The target was a four helix bundle protein from a Gemmatimonadota bacterium.

Target sequence: MGDFKGLRAWQEAKSLVVSSHRAIAKLPSHERFRLGDQWRRAAESVALNIAEGASRSGPRQFRRYLDFALGSLHELEAILELVGALEYLPEQELRELRLRRANCARMVYGLFRKMSSSPAASSSHHTRPGSRRGPR

Starting nanobody, numbered sequentially along the chain: QVQLQESGGGLVQPGGSLRLSCAASGSTFRIFSMGWYRQPPGKQREWVATIFFDGDPFYADSVKGRFAISRDNAKNTVYLQMNDLKPEDTAVYYCNANTRNGRSWGQGTQVTVSS

Every structure and outcome here came from a computed picture of the interface, and none from a laboratory measurement.

## Trial 1: Y59W and R103Y

With the substitutions Y59W and R103Y, predicted binding improved, and this variant became the current lead. In CDR3, the binder's R103 had sat against the target's R40, positive beside positive. Tyrosine removed that repulsion, lay against target R40 and R41, and hydrogen-bonded to target E44. Binder Y37 and W105 also gained contact with target F33. Position 59, in CDR2, only grazed target R22 before and after, so Y103 seemed the likelier contributor, though neither substitution was tested alone.

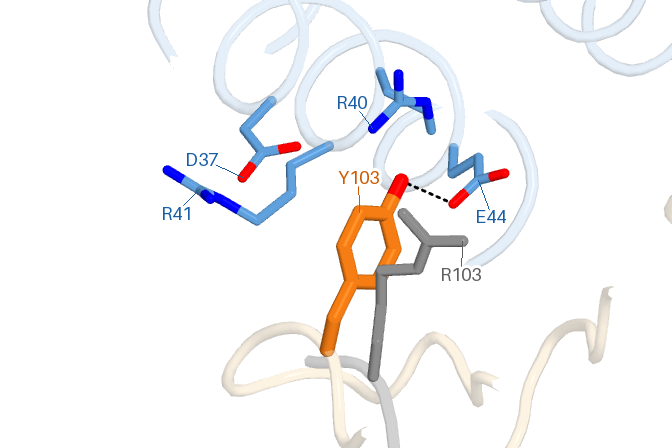
R103Y near target D37, R40, R41 and E44, with the old side chain gray, the new one orange and the target's residues blue. The close-ups each come from a single predicted structure, whose polar contacts are dashed; a bond that most other predictions lack is treated as absent in the text.

## Trial 2: F52N

The F52N variant's predicted engagement with the target faded sharply. This CDR2 phenylalanine had rested on target K14, V17 and V18, and with asparagine the binder could not be placed reliably. A small polar amide was presumably a poor replacement for a ring covering two valines.

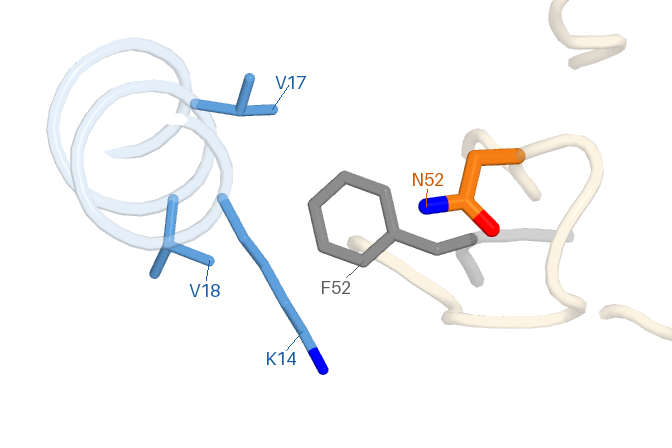
F52N beside target K14, V17 and V18.

## Trial 3: D54V

For D54V, the computed effect on binding was strongly unfavorable. The binder's D54, in CDR2, had touched target K5 and formed a salt bridge with target K14. Valine kept the K5 contact and reached target F4 and W10, but the added nonpolar contact apparently could not repay the lost charge pair.

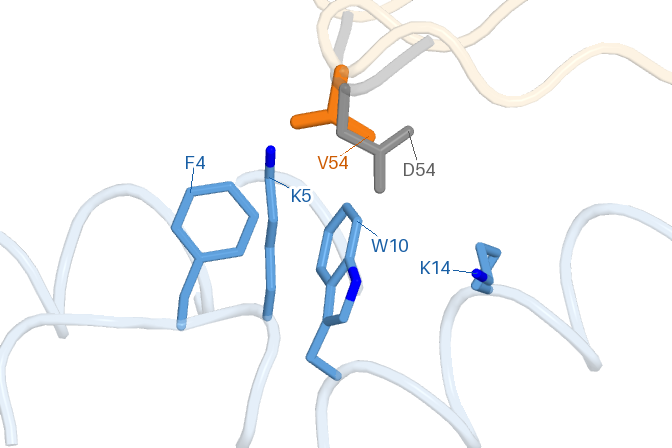
D54V among target F4, K5, W10 and K14.

## Trial 4: D56N

The binder with D56N was a weaker predicted hit than the current lead. This CDR2 aspartate had also formed a salt bridge with target K14, which asparagine merely brushed. Because the two side chains are nearly the same size, the comparison pointed to the charge itself.

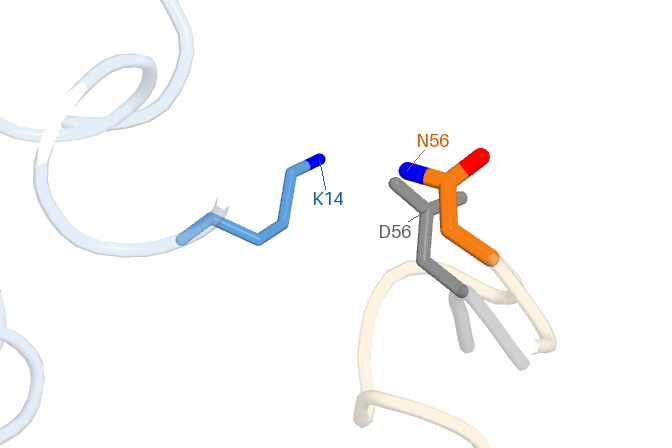
D56N next to target K14.

## Trial 5: F32L and F58I

When F32L and F58I came together, modelled binding suffered badly. In CDR1, F32 had spanned target E44, A47 and L48, whereas leucine reached only L48. In CDR2, isoleucine at 58 still met target V18 and H21. Elsewhere, binder F53 lost target W10, and binder W105 lost target F33. The broad rings may have filled these surfaces better, but the cost could not be divided between the substitutions.

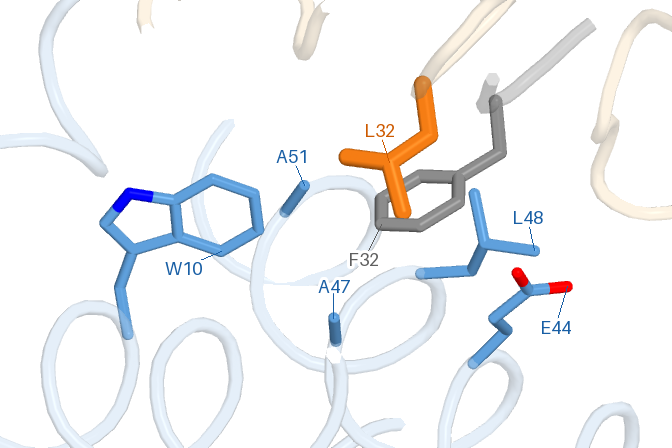
F32L with target W10, E44, A47, L48 and A51.

## Trial 6: F58S

With F58S, engagement was predicted to fall steeply. The binder's ring had lain across target V18 and H21, and the serine variant had no dependable bound arrangement. Here position 58 changed alone, suggesting that this patch needed more bulk and nonpolar surface than serine offered.

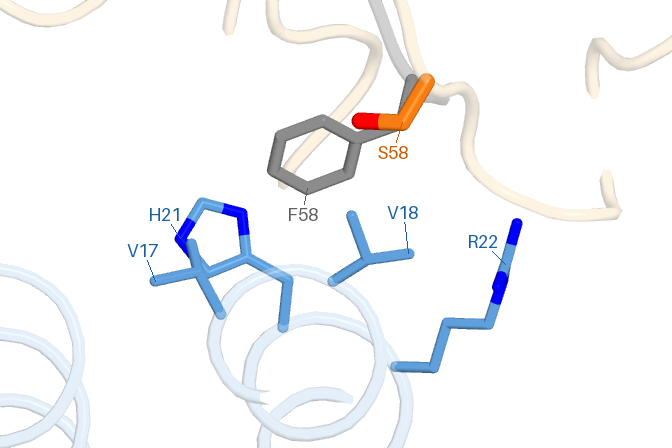
F58S near target V17, V18, H21 and R22.

## Trial 7: F52W and R100H

The pair F52W and R100H had a very unfavorable effect on computed binding. Tryptophan at binder position 52 kept target K14 and V17 but traded V18 for A47, and nearby binder D54 lost its salt bridge to K14. In CDR3, histidine at 100 touched target L48 and gave up arginine's salt bridge to target E52, which binder R30 picked up. The larger ring, the lost charge or both could have been responsible.

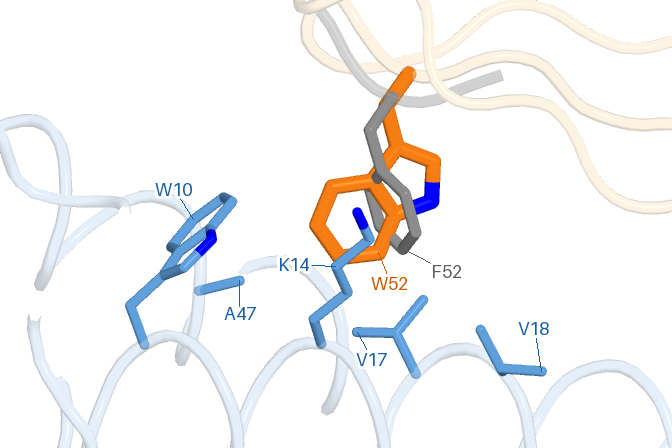
F52W among target W10, K14, V17, V18 and A47.

## Trial 8: S33L

The binder carrying S33L was a stronger predicted hit and became the current lead. Serine in CDR1 had hardly reached target E44, while leucine settled against it. Even a charged glutamate has a hydrocarbon stem, and covering that plausibly helped. The gain came although binder Q44 lost contact with target S29 and binder R100 lost its salt bridge to target E52.

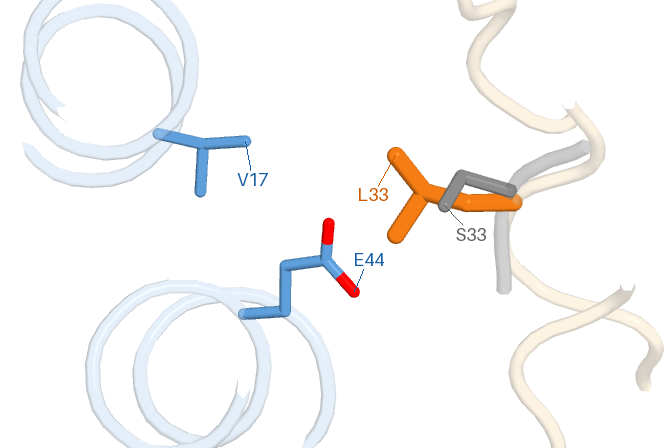
S33L beside target V17 and E44.

## Trial 9: F52E and Y103I

As for F52E with Y103I, predicted binding suffered greatly, and no trustworthy placement emerged. Glutamate put a charge where binder F52 had covered target V17 and V18, and isoleucine lacked the hydroxyl that binder Y103 could offer target E44. Either might have hurt, though the result fitted the earlier losses whenever F52 was replaced.

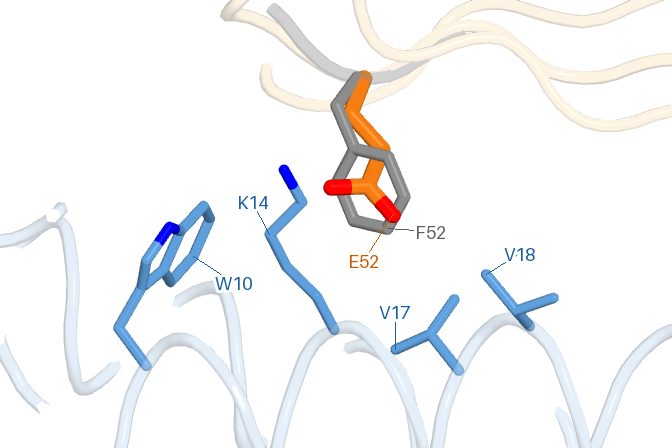
F52E, laid onto the earlier design's pose, near target W10, K14, V17 and V18.

## Trial 10: R30G and N98R

With R30G and N98R, modelled engagement intensified, and both were carried into the current lead. In CDR3, N98 had hydrogen-bonded to target E44. Arginine, longer and charged, made a salt bridge there and added hydrogen bonds to target S45 and the backbone of target R41. Binder R100 also regained its salt bridge with target E52.

In CDR1, R30 had only skimmed target E52 and S55, and glycine made no lasting contact. The network around R98 offered the readier explanation, but no variant isolated it.

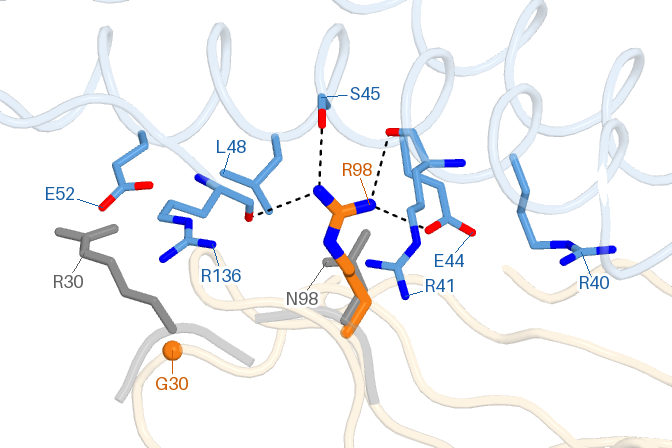
N98R and R30G with target R40, R41, E44, S45, L48, E52 and R136.

## Trial 11: N101D

The predicted effect of N101D on binding was essentially nil, so the current lead stayed. Neither asparagine nor aspartate at this CDR3 position held on to the target, which probably left the new charge little to do.

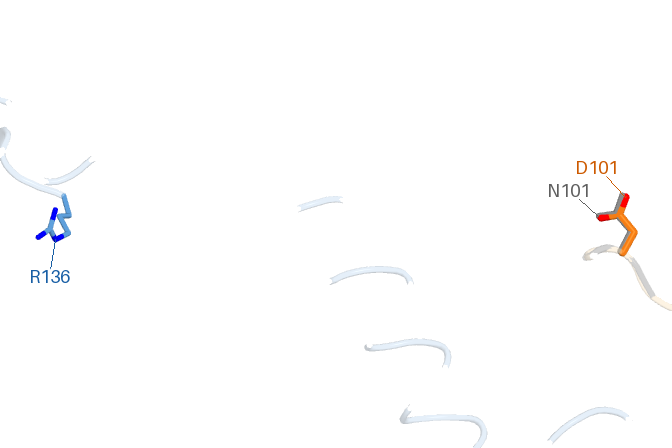
N101D shown with target R136.

## Trial 12: R98D and N101P

With R98D and N101P, the binder was a weaker computed hit than the current lead. Aspartate at 98 surrendered arginine's salt bridge and hydrogen bonds and set a negative charge beside target E44. Proline at 101 scarcely met target R41. Charge reversal was the natural suspect, although proline might also have constrained the loop.

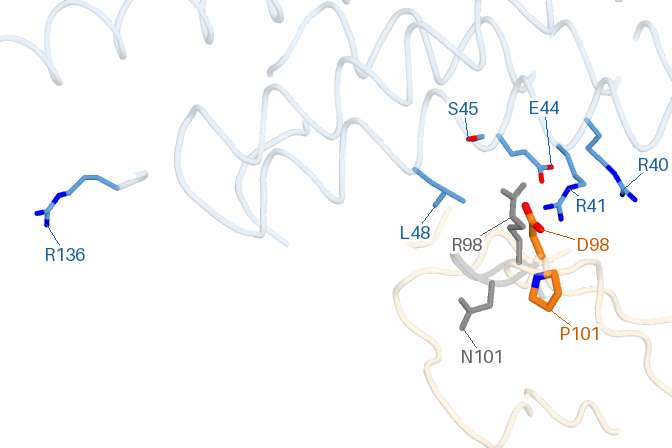
R98D and N101P with target R40, R41, E44, S45, L48 and R136.

## Trial 13: N101S and G102H

In the case of N101S and G102H, predicted binding was about unchanged, and neither was kept. These CDR3 positions made no persistent target contact before or after. Binder R98 lost its hydrogen bond to the backbone of target R41, and binder R100 packed less against target E52, but both salt bridges survived, perhaps explaining the tolerance.

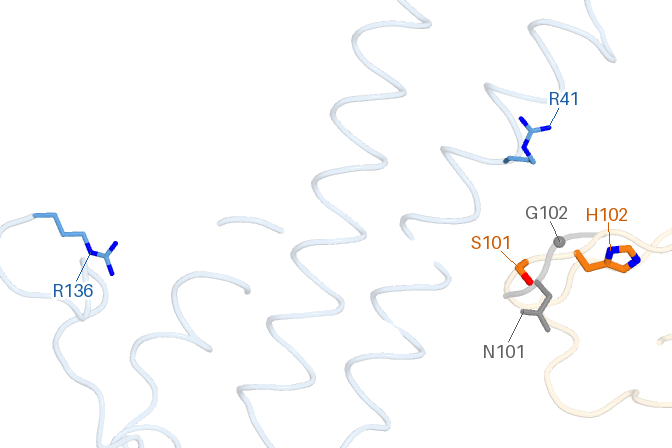
N101S and G102H shown with target R41 and R136.

## Trial 14: T50M and F58L

For the variant with T50M and F58L, both in CDR2, expected engagement dropped markedly. Methionine lay against target H21, which threonine had only grazed. Leucine at 58 kept target V18 but exchanged H21 for R22. This matched the other losses on replacing binder F58, though methionine may have carried its own cost.

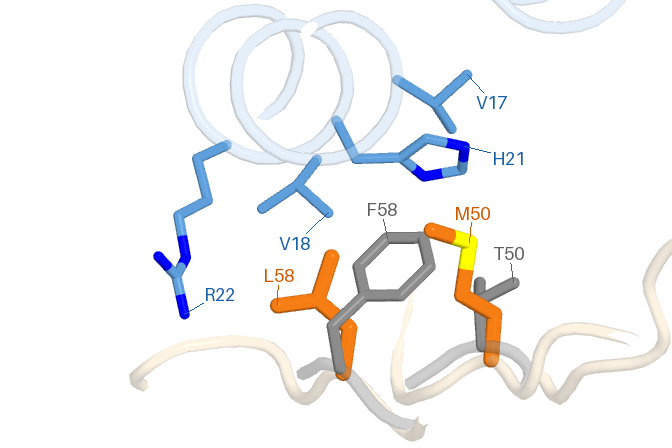
F58L and T50M near target V17, V18, H21 and R22.

## Trial 15: F32Y and N101D

Together, F32Y and N101D had a roughly neutral effect on predicted binding, and the current lead stood. Binder F32 had touched target W10, A47 and L48. Tyrosine kept L48 and hydrogen-bonded to target E52, possibly an even trade of packing for a polar bond. Binder D101 again found no steady partner.

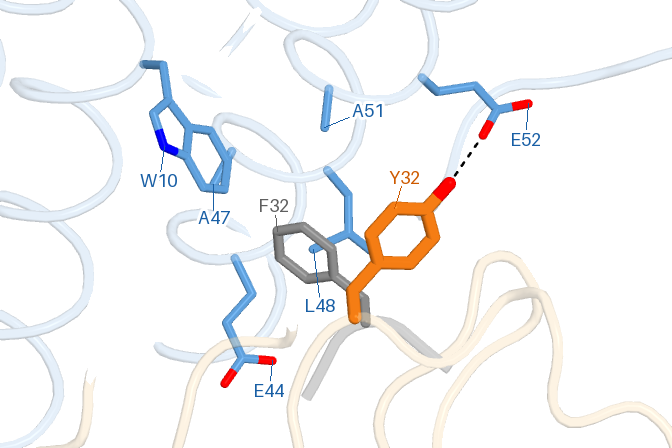
F32Y among target W10, E44, A47, L48, A51 and E52.

## The best design and what the target favored

The best design came from trial 10 and carried R30G, S33L, Y59W, N98R and R103Y. It was predicted to bind far better than the starting nanobody, with a confidently modelled interface.

Its sequence: QVQLQESGGGLVQPGGSLRLSCAASGSTFGIFLMGWYRQPPGKQREWVATIFFDGDPFWADSVKGRFAISRDNAKNTVYLQMNDLKPEDTAVYYCNARTRNGYSWGQGTQVTVSS

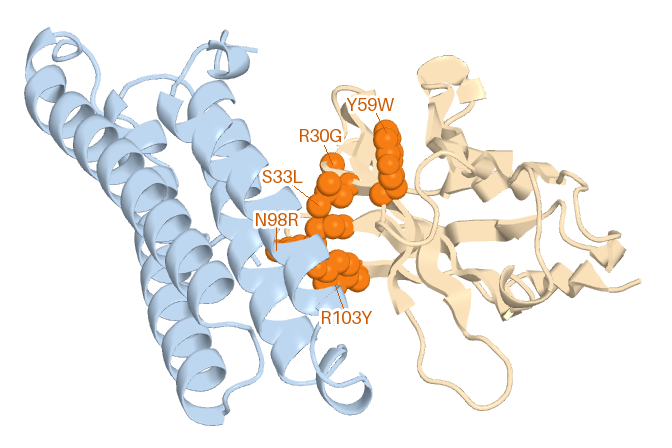
The whole final complex, with the target pale blue, the binder pale orange and the side chains that differ from the start as orange spheres.

So what did this target want? In the binder's CDR2, the predictions favored phenylalanines at 52 and 58 over the patch around target V17, V18 and H21, with aspartates at 54 and 56 pairing with target K14. In CDR1, they favored an aromatic ring at 32 against target L48, and leucine at 33 against target E44.

In CDR3, the preferred design met that same glutamate with arginine at 98 and tyrosine at 103, while arginine at 100 paired with target E52. The binder's framework residues Y37, R45 and W105 gathered around target F33, though they were never varied.

The predictions argued against neutralizing either aspartate, replacing the rings at 52 and 58, or placing like charges beside target E44 or R40. Binder positions 101 and 102 tolerated some variation but offered no predicted gain.